# An antibody Fv against a family I36 peptidase inhibitor

A leucine on one of the target's strands stood out in this site, with aromatic rings and a lysine from the antibody's heavy chain gathered around it. The target was a peptidase inhibitor of family I36, or possibly one domain of it. All structures and outcomes here were computed, not measured.

Target sequence: MFIPRTKIRGAATAAAMAATLIGLGAGTAGAADWPPLQEGGYLYAGSNGSGTVTAVDLDDLGTCHTPSRASLSIQIVSGSRSVVVYSGAGCTGASWASGSLAQSNLPWAALSYRVVPA

Starting Fv: VH: QVQLVQSGAEVKKPGSSVKVSCKASGGSISKNGISWVRQAPGQGLEWMGWIAIGFGKENYAQKFQGRVIITADESSNTAYMELNSLKSEDTAVYYCAKPPEPSPSNEISFSPDGLAIWGQGTMVTVSS VL: DIVLTQTPLSLPVSLGDQASISCRSSQSLDDYFDITYFHWYLQKPGQSPKLLIYKVSNRASGVPDRFSGSGSGTDFTLKISRVEAEDLGVYFCSQTTFDGRSTFGAGTKLELK

Computed backbone of the complex, before any changes:
């Protein structure tokens, strides 16, 4: 359960370790069901950081990505980048922007995304 | 529901420092960011910086970079703003403010949303 | 930095009047997004600012529907359909970037004639 803060924000480790941690869940104070926060952008197929993860390349500005699965939640710890998600493929339809620091369920299933400056 | 209560007024000499506290109740400072905004007498609002302690991040307005330090203590649910090398033009009311609590539960975000919750303000007077 | 210019700086009214306050941004606030982080605040004498409108047109909790916001790009407007005594004070426009940096307009004082 997170809250008070389990801080994973320090030196982010390899993507393989992040993928392993995503499946474990968490304890009791606030963000308990979410994977530990870490530097980077992560879109999840399920709510509360559950399910298949898409690691977002935060350096790939402006490119539209349409992953094979819709996303229902996001974690982002960046400071300089934001993820914009779209309800349609190819960055069409309704949009929602994360900002540079977020852990949130998305307002709808997101089919596509791009990275923009924060 | 969520309230921000700030420390009391201070009178300071030029060249000294001030540290203003901002204690939250009815909500956690770790769910979203805390901003600091000041207002000189008879003047408008000036944003100084913010802290998003749940993410371990802070940012400062360029005008105050190097003079302001914004910190927070999760265990006491309190944010702090320290302003160093005070000058007479730093005489102002200093506010802490935050966006509304995120909804639904387990959300933690720093959002550009409006600052819905404000402290009562702390008058800092800098005079020789 | 983004400069917000409010007009007028002083707006004398009678109770029951319609009031309109403008805020112009030095840069367009519309970018890759459909969302504009532009807000309005009211500060009554001796009080902290109070959020009225967030993201251009959304009323904050407890704000009466006589307040409405509109605008896009560089031009934004706050309207009060029927001014009441509790509406008197200084109105500030504000914008916030995605990394959380904010700027404020200089304020518009709504006051009785």

Numbering runs sequentially along each chain. H: and L: mark the heavy and light chains, and unprefixed residues belong to the target. Each trial was compared with the parent, the best design up to that point.

## Trial 1: isoleucine in place of H:Phe55

In CDR-H2, H:Phe55 lay against Leu37, Leu101 and Ala102. With isoleucine, predicted affinity was far lower, and no reliable binding pose emerged. Isoleucine is also nonpolar, so this patch probably needed the particular reach and flat shape of the phenyl ring.

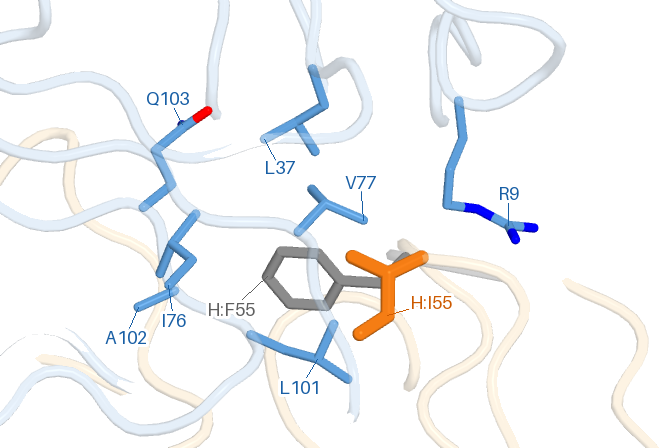
Isoleucine (orange) in place of H:Phe55 (gray), overlaid on the parent's pose, with target residues including Leu37, Leu101 and Ala102 in blue. Only one of the repeated predictions is pictured each time, with dashes for its possible hydrogen bonds; the discussion ignores those that don't recur across predictions.

## Trial 2: glutamate in place of L:Tyr32

L:Tyr32, in CDR-L1, rested on Val116. The glutamate variant was expected to be a weaker binder. Glutamate found no steady partner, the pose moved and L:Phe33 left Ala97, although H:Asn106 gained a hydrogen bond to Asn48. A carboxylate was presumably a poor cover for valine's nonpolar surface.

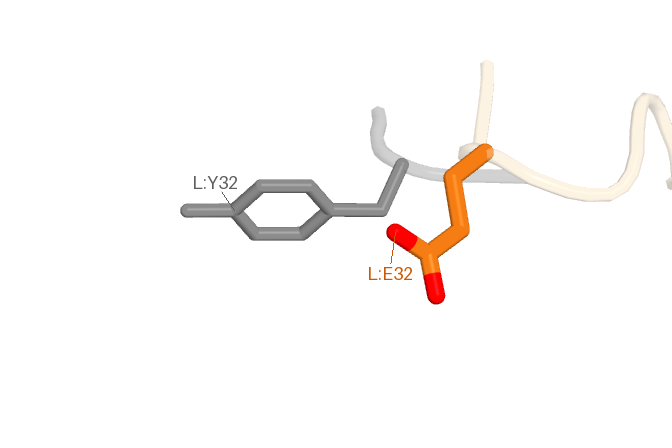
Glutamate in place of L:Tyr32, with the parent overlaid on the new pose and no target residue near enough to draw.

## Trial 3: asparagine in place of H:Lys57

H:Lys57 of CDR-H2 formed a salt bridge with Glu39 and leaned on Leu101. Predicted binding was much weaker with asparagine, and the complex could not be placed with confidence. Short and neutral, asparagine likely replaced neither lysine's charge nor its long hydrocarbon stem.

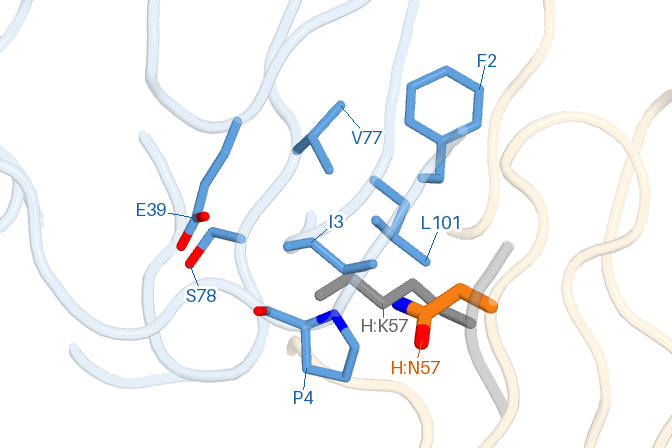
Asparagine in place of H:Lys57, shown with Glu39, Val77 and Leu101.

## Trial 4: glutamate in place of H:Ser109

H:Ser109 sat against Ala102, between CDR-H3 residues that hydrogen-bonded to the target's backbone. Glutamate came out far behind in the prediction, with no dependable pose. A long, charged side chain may not have fitted where the two backbones ran so close.

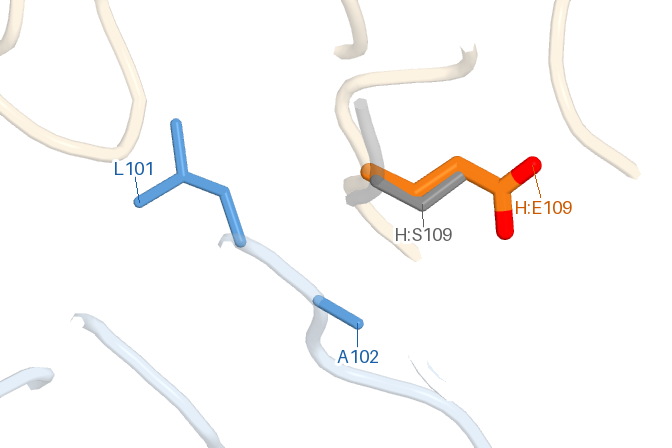
Glutamate in place of H:Ser109, beside Leu101 and Ala102.

## Trial 5: threonine in place of H:Phe55

The parent's ring still covered Leu37, Leu101 and Ala102. Threonine lowered predicted affinity sharply and left the pose uncertain. Being small and partly polar, it probably could not fill the ring's space.

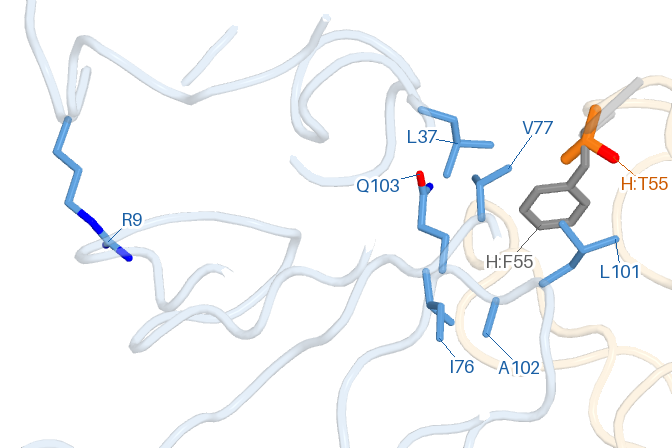
Threonine in place of H:Phe55, near Leu37, Leu101 and Ala102.

## Trial 6: valine in place of H:Pro104

H:Pro104, in CDR-H3, had no lasting contact with the target. Predicted binding was about the same with valine, so the parent stayed. The pose shifted, but valine found no partner either.

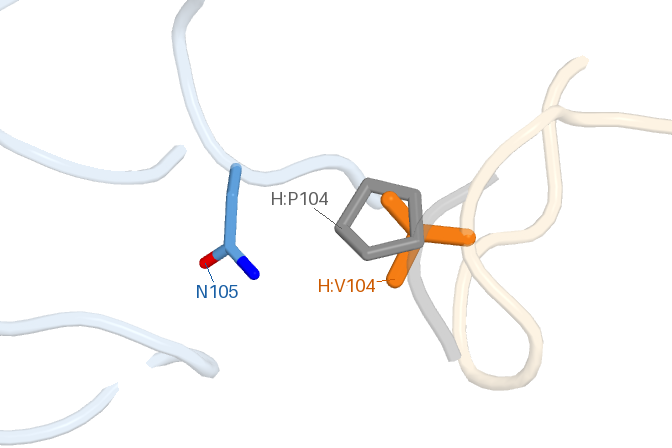
Valine in place of H:Pro104, shown with Asn105.

## Trial 7: leucine in place of H:Phe110

H:Phe110 of CDR-H3 pressed against Leu101 and shared a backbone hydrogen bond with it. With leucine, predicted affinity was higher, and this variant became the parent.

Leucine kept both interactions while the pose adjusted. H:Asn106 gained a hydrogen bond to Asn48, H:Glu107 bonded to the backbone of Asn105, and L:Phe98 reached Ser82. Meanwhile L:Tyr32 left Val116 and L:Phe33 left Ala97. The smaller nonpolar side chain may have let the loop settle better along the strand.

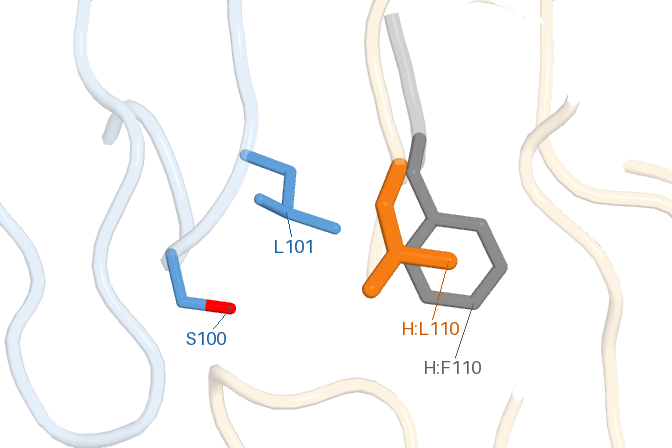
Leucine in place of H:Phe110, beside Ser100 and Leu101.

## Trial 8: threonine in place of H:Phe55, with H:Leu110 present

In the new parent, H:Phe55 touched Val77 as well as Leu37, Leu101 and Ala102. The threonine variant was again expected to be a much weaker binder and had no trustworthy pose. The need for the ring had apparently survived the rearrangement.

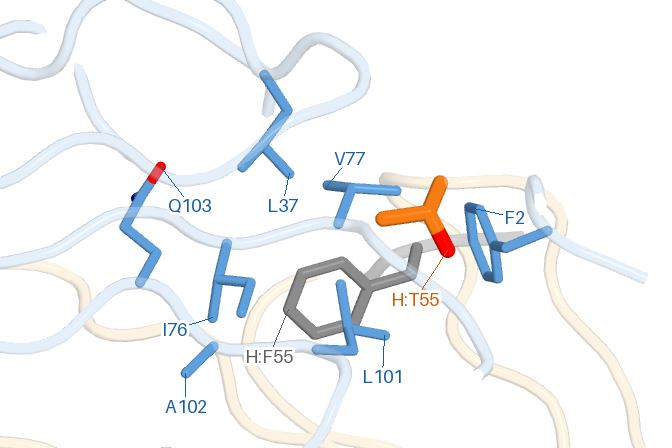
Threonine in place of H:Phe55, near Leu37, Val77, Leu101 and Ala102.

## Trial 9: tryptophan in place of L:Phe33

L:Phe33 of CDR-L1 now lay on Val116 and Pro117. Tryptophan left predicted affinity essentially unchanged and was not kept. It met the same residues in a shifted pose, suggesting room for a larger ring but no reward for one.

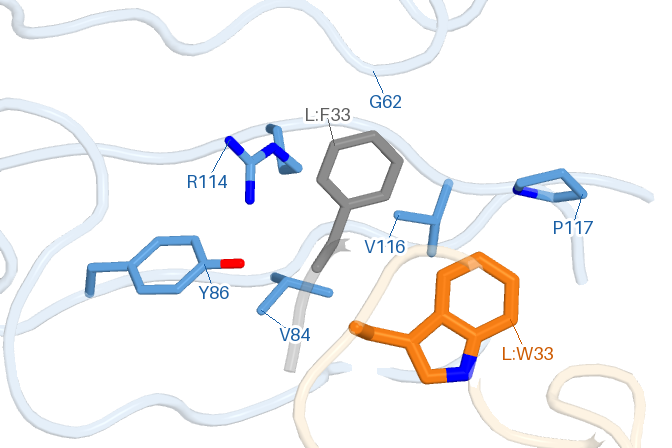
Tryptophan in place of L:Phe33, near Val84, Tyr86, Val116 and Pro117.

## Trial 10: serine in place of L:Asp99

L:Asp99, in CDR-L3, touched Ala118, the last residue of the target sequence. Serine came out ahead in the prediction and was carried forward. It held that contact, and L:Tyr32 returned to Val116. Removing a negative charge beside alanine, and possibly near the terminal carboxylate, may have eased the approach.

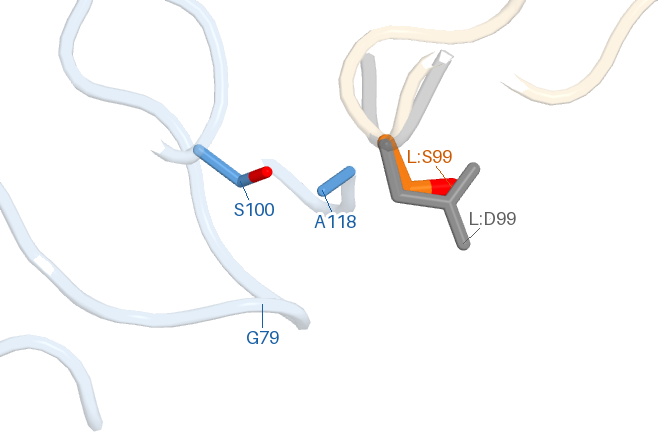
Serine in place of L:Asp99, shown with Gly79, Ser100 and Ala118.

## Trial 11: serine in place of H:Pro104

This proline still made no steady target contact. Serine neither gained nor lost appreciably in the prediction, and the parent was retained. It too stayed clear of the target, while H:Glu107 lost a hydrogen bond to Ser104. As with valine, proline's rigidity seemed dispensable.

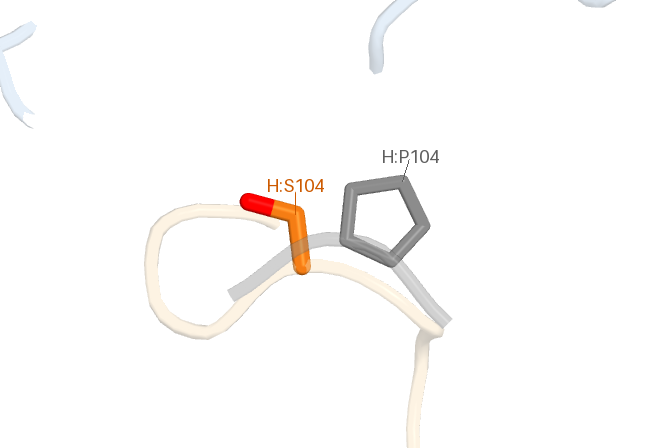
Serine in place of H:Pro104, with no target residue near enough to draw.

## Trial 12: proline in place of H:Ser103

The neighbouring H:Ser103 also lacked a regular partner on the target. Predicted binding held level with proline, which was not adopted. Proline made no steady contact, and a new hydrogen bond from H:Glu107 to Asn105 brought no clear benefit.

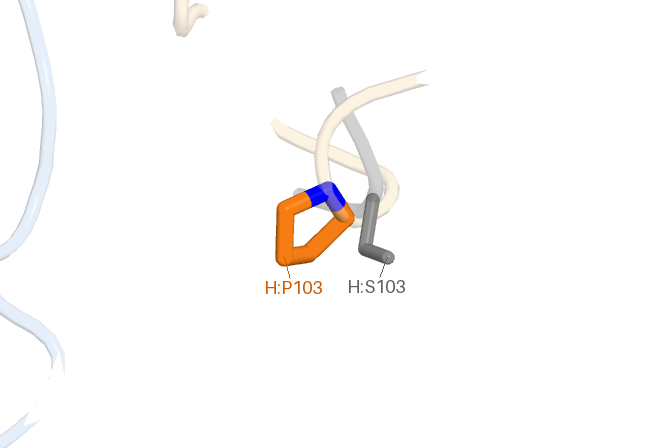
Proline in place of H:Ser103, with no target residue near enough to draw.

## Trial 13: tyrosine in place of L:Phe33

In the current parent, L:Phe33 only grazed Tyr86. The tyrosine variant was expected to bind about equally well, so phenylalanine remained. The pose moved and tyrosine settled on Val84 and Val116. This surface seemed to accept different aromatic rings in several arrangements.

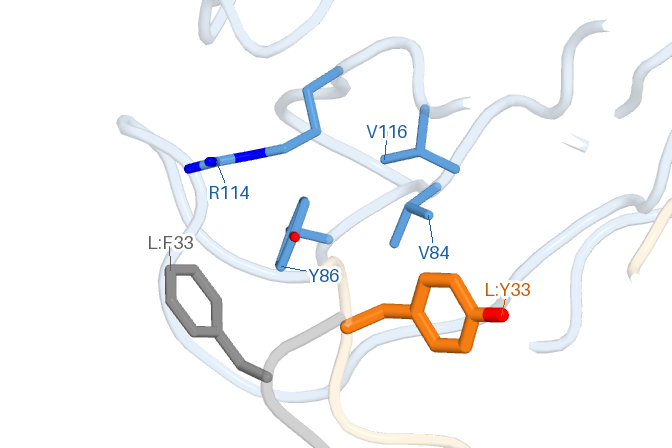
Tyrosine in place of L:Phe33, near Val84, Tyr86 and Val116.

## Trial 14: aspartate in place of H:Glu107

H:Glu107 of CDR-H3 lay against Ser104 and Asn105, hydrogen-bonding to the serine and to the asparagine's backbone. Aspartate made no real difference to predicted affinity and was set aside. In a shifted pose it kept both bonds but no longer packed against Asn105. The carboxylate probably mattered more than the length of its stem.

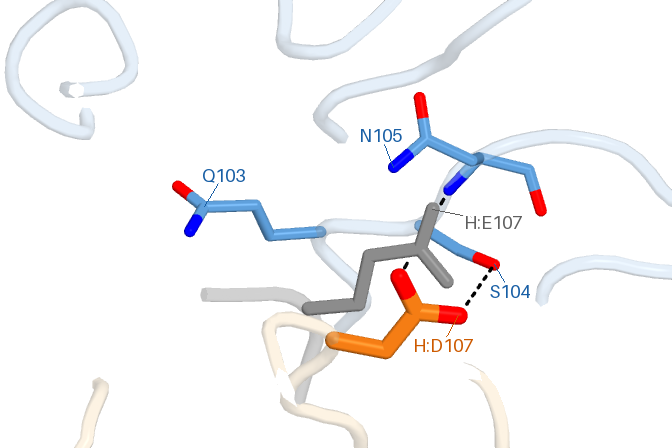
Aspartate in place of H:Glu107, beside Gln103, Ser104 and Asn105.

## Trial 15: leucine in place of L:Phe98

L:Phe98, in CDR-L3, spread across Ser82, Ala97, Gly99, Val116 and Ala118, and its backbone hydrogen-bonded to both the backbone and side chain of Ser100. Predicted binding was stronger with leucine, which entered the parent.

As the pose shifted, leucine gave up Val116 and the bond to the Ser100 side chain but kept the rest, and L:Ile35 left Trp96. These losses did not explain the gain, though leucine may simply have fitted better among such small residues.

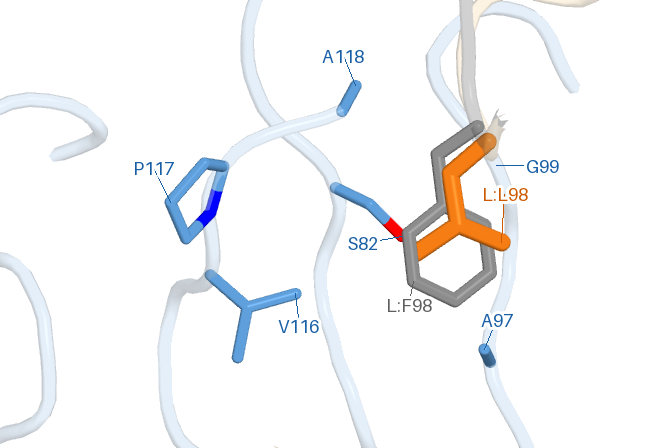
Leucine in place of L:Phe98, among Ser82, Ala97, Gly99, Val116 and Ala118.

## Trial 16: tyrosine in place of H:Phe55

H:Phe55 remained against Leu37, Val77, Leu101 and Ala102. Tyrosine fell far behind in the prediction and was dropped. Its ring still met Leu37, Val77 and Leu101, but both it and H:Ser109 lost Ala102. The added hydroxyl may have crowded a snug, nonpolar patch. Together with isoleucine and threonine, this suggested a need for both the right shape and the right polarity.

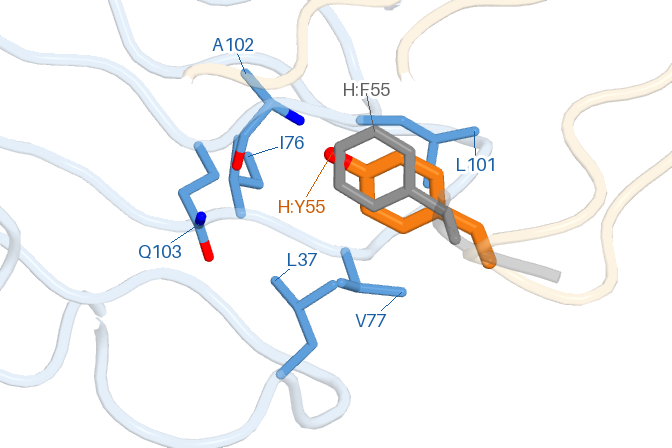
Tyrosine in place of H:Phe55, near Leu37, Val77, Leu101 and Ala102.

## The final design

The best design carried leucine in place of H:Phe110, serine in place of L:Asp99 and leucine in place of L:Phe98. Its predicted affinity was far higher than that of the starting Fv, and its interface was modelled with confidence.

Final Fv: VH: QVQLVQSGAEVKKPGSSVKVSCKASGGSISKNGISWVRQAPGQGLEWMGWIAIGFGKENYAQKFQGRVIITADESSNTAYMELNSLKSEDTAVYYCAKPPEPSPSNEISLSPDGLAIWGQGTMVTVSS VL: DIVLTQTPLSLPVSLGDQASISCRSSQSLDDYFDITYFHWYLQKPGQSPKLLIYKVSNRASGVPDRFSGSGSGTDFTLKISRVEAEDLGVYFCSQTTLSGRSTFGAGTKLELK

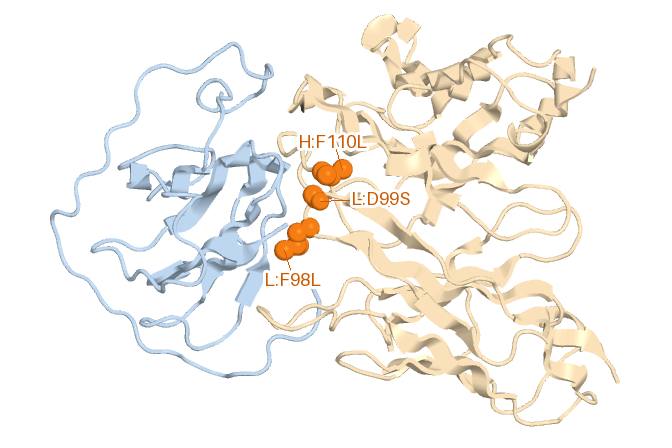
The whole final complex, with the target pale blue, the binder pale orange and the substituted side chains as orange spheres.

## What this target wanted from a binder

The predictions favored a close nonpolar fit around Leu101, supplied by H:Trp50, H:Phe55, H:Lys57 and H:Leu110. They called for phenylalanine at H:55, a long positive side chain at H:57 to reach Glu39, and a small residue at H:109 against Ala102. Backbone hydrogen bonds from H:Ile108 to Gln103 and from H:Leu110 to Leu101 held CDR-H3 along the strand, while either acidic residue served at H:107.

Leucine was preferred to phenylalanine at both H:110 and L:98, and neutral serine to aspartate at L:99. Near Val84 and Val116, tyrosine suited L:32 and any of the aromatic rings tried suited L:33. Substitutions at H:103 and H:104, away from the target, changed little.

The predictions argued most strongly against shrinking or hydroxylating H:Phe55, giving up the salt bridge to Glu39, or placing a large acidic side chain at H:109, and more moderately against glutamate at L:32.